Interviewer: The target is a DUF1883 domain-containing protein from Salipaludibacillus.

Target sequence: MKYKVIQKFLDYGAMVSVELNRQAYVLLLDPKNYEKFKKGEHYKSYGGLARSSPYKISVPSTGTWFIVFHLGKDEGNLKYKIYFL

Starting minibinder: MREELKKLIEEILKKYLSPDEVESLMKFVDALSDEELEEFFKNLYEIYKKAKDENDFNKGLHYLIKRFPKALKRAGKGFALVRTGEIN

Co-folded model of the target and the binder:
């Protein structure tokens, strides 16, 4: 499965805002769950299927976070612009 | 000199940040007073020298920016770090 990932250090209560040119998954994962995601294992994340733009996720705790973009089983291209507020 | 410091800051930021992120962060840098700018550069340079990887740099930069609340206020609510990308 094709995906893109951004690693950022974020504060509790910060806002991740994402502009998308199409429907896509936007996930926010802590380091443990990002490792599971990479291995294809069961993981937990914040976010999900973004059906509209902008898609916003509140950061649940201060620390290192991974923002993952993927299309699931869908084909095609995704263009995204992410703001860290 | 203000412009010389801004150029040096931008060059350091480019080592770890995307062009979009650098552009948006330079808006915050423009909001620093001359005294704040000198302090920001000194600390940024130390963060850069000590950083082991991108995560170290980003964490240090995050806390450094927060030490300048007046500049954050001057930069306004429109300030945000921005990154673009795509899946093909």
């Amino acid at each position: 499965m094709k995906y893109k990932v951004i690693q950022k250090f974020l504060d509790y209560g910060a806002m991740v805002s994402v502009e998308l040119n199409r429907q896509a998954y936007v996930l926010l994962l802590d380091p443990k769950n990002y490792e599971k995601f990479k291995k294809g294992e069961h993981y937990k994340s914040y976010g999900g299927l973004a059906r509209s733009s902008p898609y916003k996720i509140s950061v649940p705790s201060t620390g290192t976070w991974f923002i993952v973009f993927h299309l699931g089983k869908d084909e095609g291209n995704l263009k995204y612009k992410i703001y860290f507020l | 000199m203000r412009e010389e410091l801004k150029k040096l800051i931008e060059e350091i930021l480019k080592k770890y940040l995307s062009p979009d992120e650098v552009e948006s962060l330079m808006k915050f840098v423009d909001a620093l007073s001359d005294e704040e700018l000198e302090e920001f550069f000194k600390n940024l340079y130390e963060i850069y020298k000590k950083a082991k990887d991108e995560n170290d740099f980003n964490k240090g930069l995050h806390y450094l920016i927060k030490r300048f609340p007046k500049a954050l206020k001057r930069a306004g609510k429109g300030f945000a770090l921005v990154r673009t990308g795509e899946i093909n």

Designer: Every structure and binding effect here is a computed prediction, and none is an experimental finding.

Interviewer: The first round is I87L, in the binder's C-terminal strand. I87 packs against target K2, Y3, K4, F69 and L78, and its backbone hydrogen-bonds to L78. Does the change cost any binding?

Designer: No, predicted binding holds. Leucine keeps the backbone bond and trades K4 and F69 for target H70, so either aliphatic shape seems to fit. The starting design remains the incumbent, our best so far.

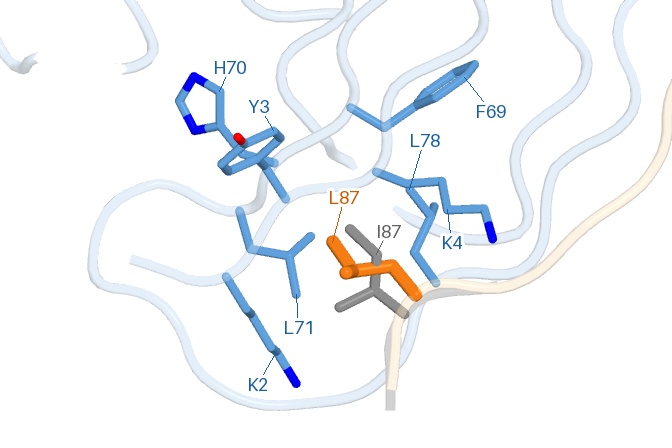
Binder change I87L near target Y3, F69, H70 and L78, with the old side chain gray, the new one orange and target residues blue. Each close-up shows one of several predicted models, with close polar atoms joined by dashes; the text counts only contacts that most of the models share.

Interviewer: N58, in the binder's fourth helix, only grazes target Q7. Is binding better with N58E?

Designer: No, it is predicted to be about the same. Glutamate brushes target Q7, K8 and F9 without forming a salt bridge, probably too lightly to matter.

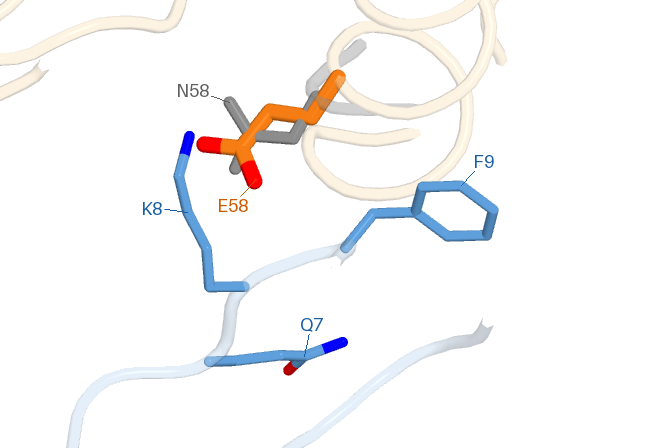
N58E beside target Q7, K8 and F9.

Interviewer: Binder E21, in helix 2, forms a salt bridge with target K8, while N55, in helix 4, hydrogen-bonds to target Q7 and T64. Could E21Q/N55L tighten the hold?

Designer: No, the modelled hold is looser, with no reliable bound structure. Glutamine lacks the charge for the bridge and leucine's side chain cannot hydrogen-bond, but I can't separate their effects.

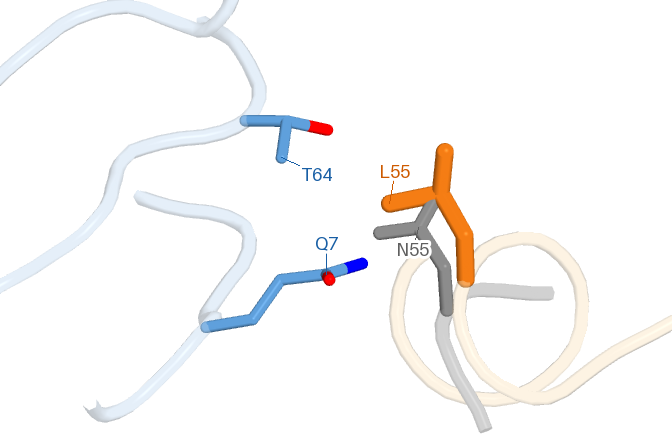
N55L with target Q7 and T64.

Interviewer: In the binder's strand, G85 makes a backbone hydrogen bond with target Y80. The terminal N88 bonds through its backbone to target K2. Does G85E/N88D make the binder less sticky?

Designer: Yes, less sticky in the prediction, and its placement becomes uncertain. A side chain at 85 might crowd the paired strands, though the aspartate could also be responsible.

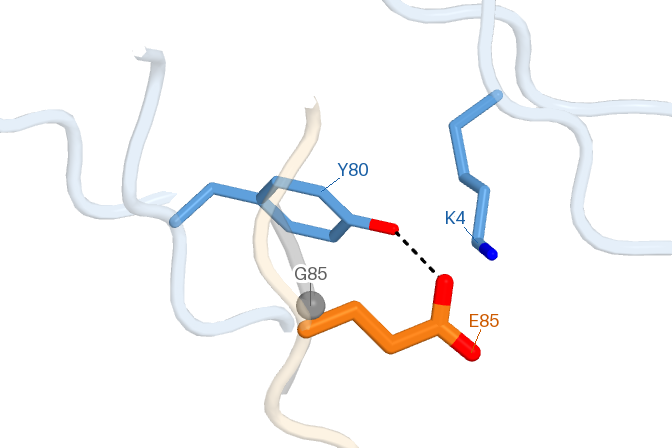
G85E near target K4 and Y80.

Interviewer: Binder A80, in the loop before the strand, rests on target Y83, and I87 still lies against the patch around target L78. Does A80V/I87L retain less affinity than the incumbent?

Designer: No, it is predicted to hold more, and it becomes the incumbent. Valine touches target L85 as well as Y83, while L87 shifts contacts as before. Since I87L alone is neutral, the added hydrophobic packing at 80 is the likely source.

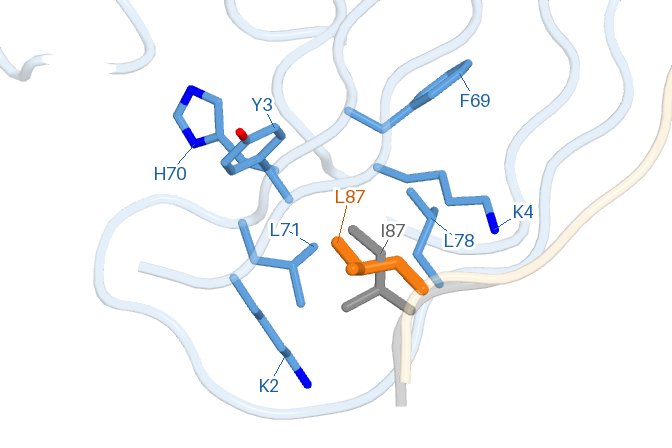
I87L among target K2, Y3, K4, F69, H70 and L78.

Interviewer: Binder V80 now sits against target Y83 and L85. What does V80I do to affinity?

Designer: Computed affinity holds steady. Isoleucine touches the same residues, so its extra carbon apparently adds little. Valine stays.

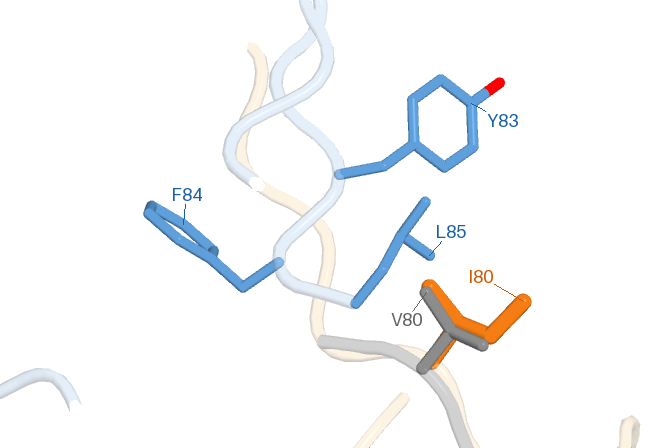
V80I beside target Y83, F84 and L85.

Interviewer: Binder loop residue L81 packs on target F84 and pairs with its backbone, and E21 bridges to target K8. Is there a cost to E21S/L81Y?

Designer: Yes, predicted binding falls, and no dependable pose emerges. Serine cannot replace the charge pair, and tyrosine may be too bulky. Both variants lacking E21 fare worse, but each carries a second change.

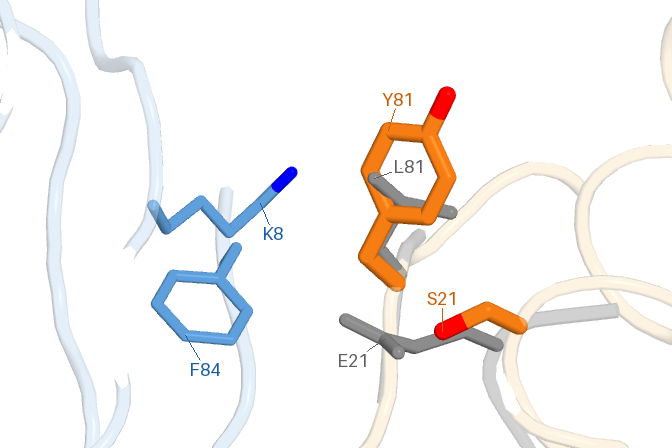
E21S and L81Y with target K8 and F84.

Interviewer: Binder H62, in helix 4, packs on target F9 and D11 and hydrogen-bonds to D11. Does H62F bind better?

Designer: No, it is predicted to bind worse, with an unsettled position on the target. Phenylalanine keeps a ring but offers the aspartate no hydrogen bond, which likely explains the loss.

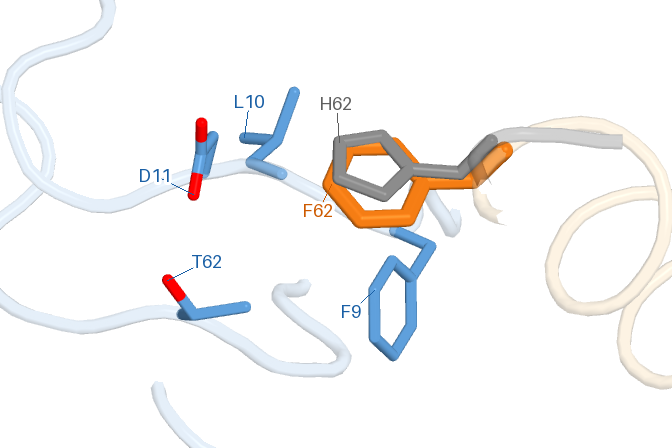
H62F near target F9, L10, D11 and T62.

Interviewer: Take H62 again, with its bond to target D11, along with binder strand residue T84, which lies against target K81. Could H62F/T84K grip more tightly?

Designer: No, the expected grip is looser. Here the contacts can be read: F62 packs on F9 and D11 without the hydrogen bond, and K84 lies against K81. Like charges may repel, but H62F already loses on its own.

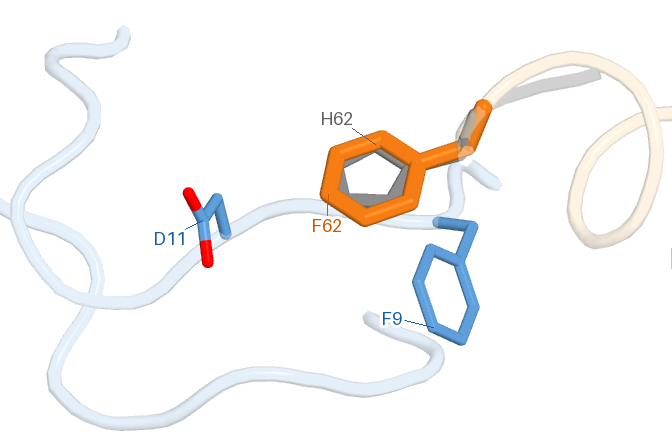
H62F with target F9 and D11.

Interviewer: Binder K59, in helix 4, packs on target F9, and T84 on target K81. Is K59D/T84R less sticky?

Designer: Yes, by prediction, and the model cannot place it with confidence. Aspartate lacks lysine's long hydrocarbon stem for covering a ring, and arginine brings positive charge near K81. Either could hurt.

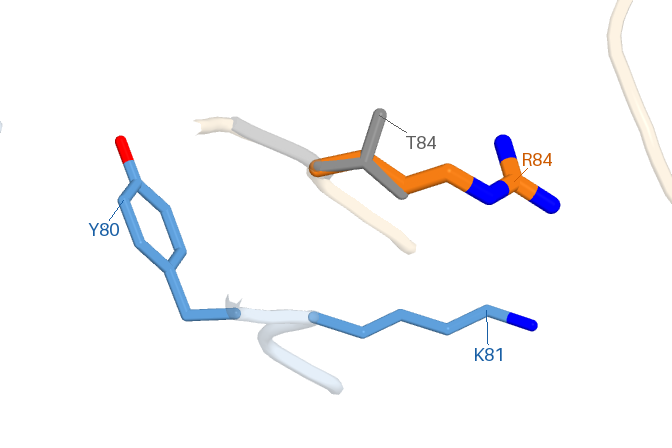
T84R beside target Y80 and K81.

Interviewer: Binder K66, further along helix 4, forms a salt bridge with target D11. Does K66A retain less affinity?

Designer: Yes, it is predicted to retain less, and the binding mode is unclear. Alanine has neither the reach nor the charge, so this single change suggests that the bridge matters.

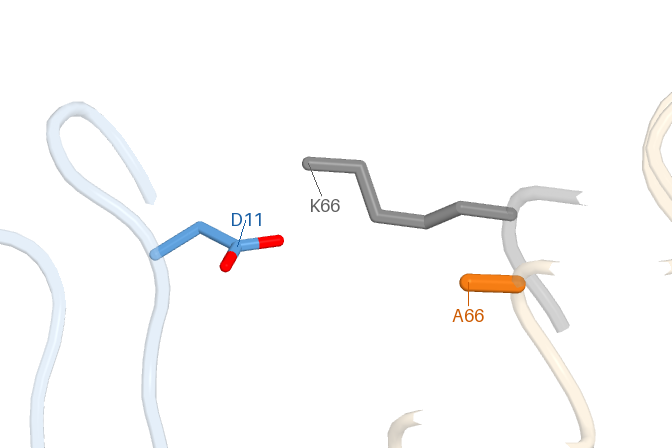
K66A with target D11.

Interviewer: In the binder's strand, R83 packs on target I6 and pairs with the backbone of I82. L87 touches target K2, Y3, H70 and L78. What does R83A/L87E do?

Designer: It lowers computed affinity and leaves no trustworthy pose. Alanine gives up packing surface, while glutamate puts a charge against a partly hydrophobic patch. Their shares are unknown.

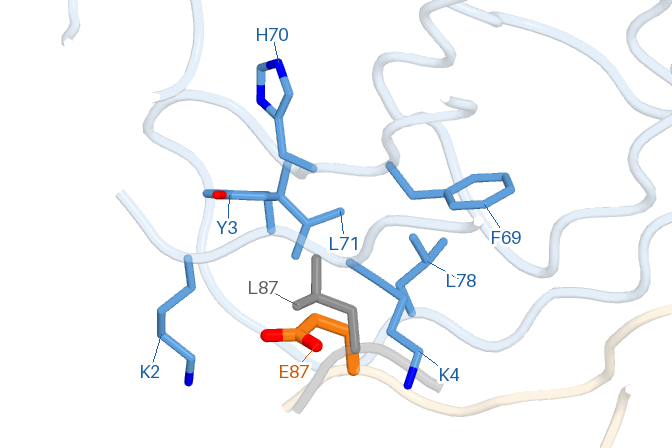
L87E near target Y3, F69, H70 and L78.

Interviewer: Does K66L/L87Y cost anything, given binder K66's bridge to target D11 and L87's packing around target L78?

Designer: Yes, the predicted loss is large, and the docking is uncertain. Leucine cannot form the bridge, and tyrosine may add to the damage by overfilling the space at 87.

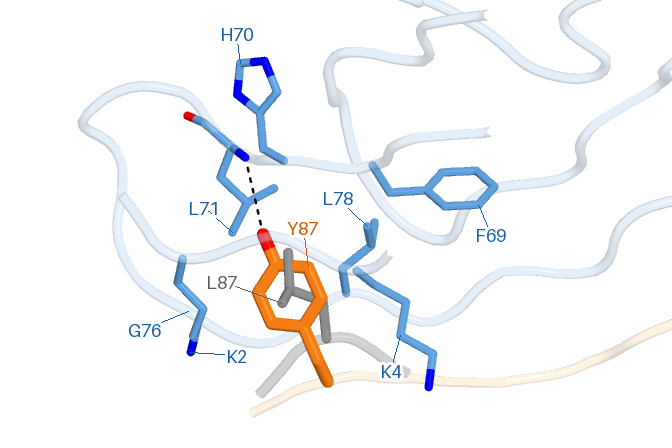
L87Y near target K2, F69, H70, L71 and L78.

Interviewer: With binder R83 against target I6 and L87 against target H70 and L78, is R83E/L87I better?

Designer: No, it is modelled as worse. E83 keeps the I6 contact and the backbone bond, and I87 regains its original contacts. The two residues at 87 perform alike in the first round, so I suspect the negative charge at 83, though the contacts don't show why.

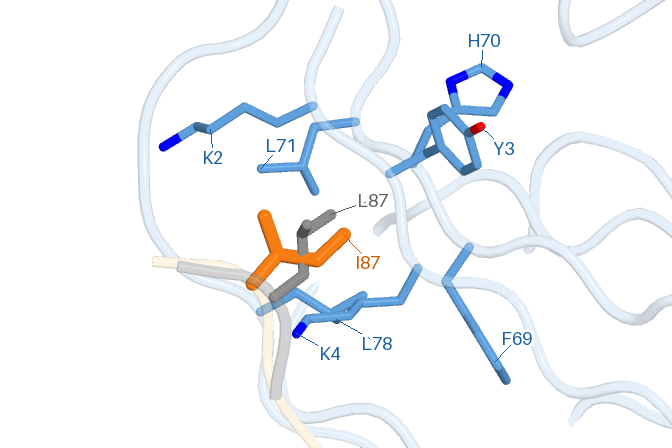
L87I among target K2, Y3, K4, F69, H70 and L78.

Interviewer: Could K66Y/R83Q tighten the hold? It replaces the binder's partners for target D11 and I6.

Designer: No, the predicted hold is far looser, with no convincing bound arrangement. Every replacement of K66 so far removes its charge and fares worse, although glutamine may contribute here.

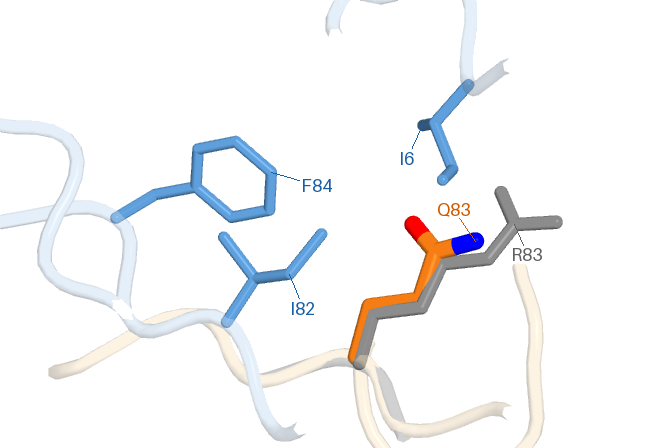
R83Q near target I6, I82 and F84.

Interviewer: Does R83T alone, at that binder position against target I6, reduce stickiness?

Designer: No, it is predicted to be about equally sticky. Threonine loses I6 but packs on target I82 and keeps the backbone bond, while binder N55 gains packing on target T64. Arginine therefore seems dispensable, perhaps because branched threonine suits a strand. The incumbent keeps R83.

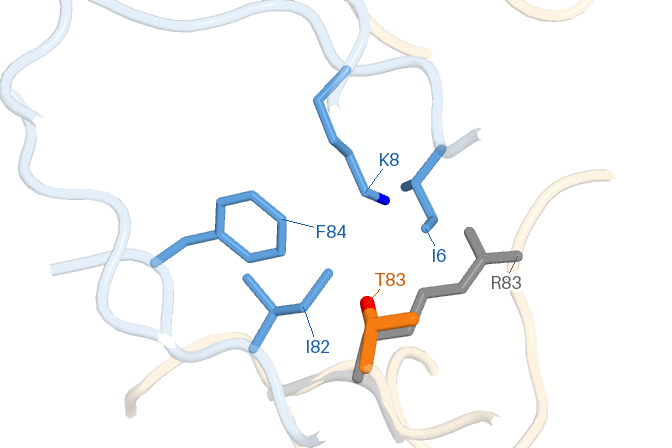
R83T with target I6, K8, I82 and F84.

Interviewer: Binder N55 hydrogen-bonds to target Q7 and T64 and packs on Q7. Does N55I retain less affinity?

Designer: No, it is predicted to hold far more, and becomes the incumbent. Isoleucine gives up those bonds but packs on both residues, and binder N58 gains a hydrogen bond to Q7's backbone. A snug nonpolar fit probably seats the helix better. The earlier loss with leucine could reflect its different shape or the accompanying E21Q.

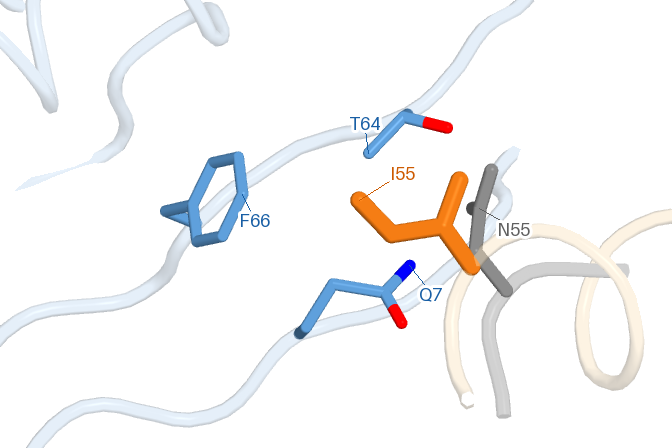
N55I beside target Q7, T64 and F66.

Interviewer: Binder I55 now packs on target Q7 and T64, and K59 on target F9. What does I55F/K59R do to affinity?

Designer: It sharply lowers the predicted affinity. Both new residues keep those partners, but binder N58 loses its bond to Q7's backbone. Extra bulk at either position may nudge the helix out of place.

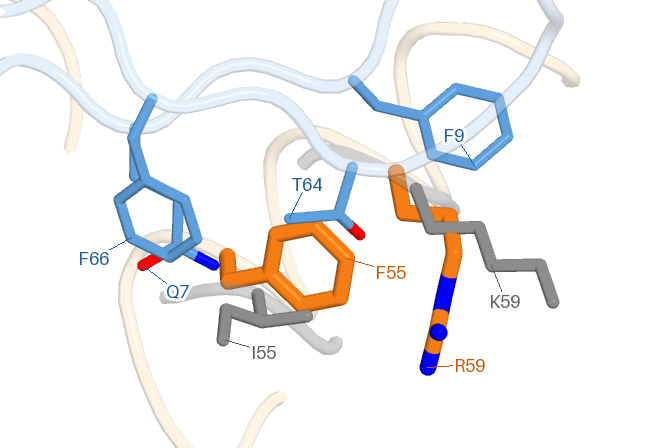
I55F and K59R with target Q7, F9, T64 and F66.

Interviewer: Binder F79, in the loop, has no steady contact with the target, and T84 packs on target K81. Does F79W/T84G cost any binding?

Designer: No, it gains predicted binding and becomes the incumbent. Tryptophan also makes no lasting target contact, and glycine only skims target Y80 and K81. The contacts don't explain the gain, and neither change is tested alone.

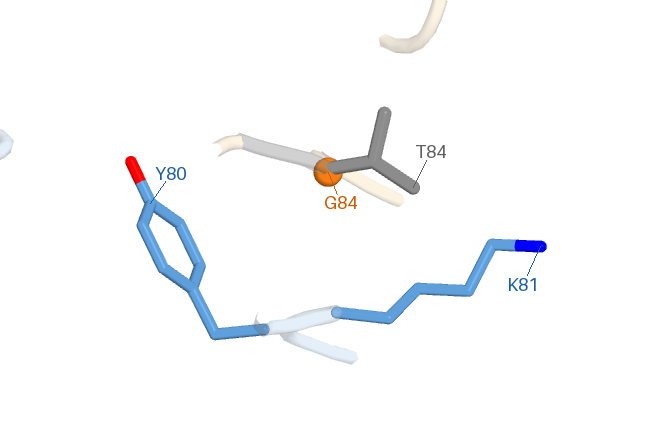
T84G near target Y80 and K81.

Interviewer: Which design is best overall?

Designer: That one, carrying N55I/F79W/A80V/T84G/I87L. It is predicted to bind far better than the start, with a confidently modelled interface.

Final sequence: MREELKKLIEEILKKYLSPDEVESLMKFVDALSDEELEEFFKNLYEIYKKAKDEIDFNKGLHYLIKRFPKALKRAGKGWVLVRGGELN

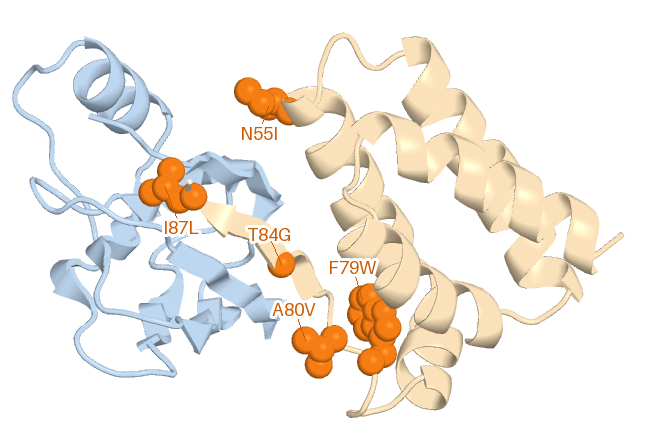
The final complex, with the target pale blue, the binder pale orange and side chains that differ from the start as orange spheres.

Interviewer: What does this target want from a binder?

Designer: The predictions favor two gripping surfaces. One is the binder's C-terminal stretch, where positions 81, 83, 85 and 87 pair backbones with target F84, I82, Y80 and L78. It prefers valine or isoleucine at 80, leucine or isoleucine at 87, and arginine or threonine at 83. The best design also has L81, G85 and the W79 and G84 combination, whose separate values are untested.

The other is helix 4. There the predictions favor isoleucine at 55 against target Q7 and T64, with N58 bonding to Q7's backbone and K59 and Y63 covering target F9. Target D11 wants a hydrogen bond from H62 and a positive charge from K66. In helix 2, E21 is probably worth keeping opposite target K8.

The clearest thing to avoid is removing either partner of D11. On weaker evidence from paired changes, the predictions also discourage large rings at 55, 81 and 87, acidic residues at 59, 83, 85 and 87, and positive charge at 84.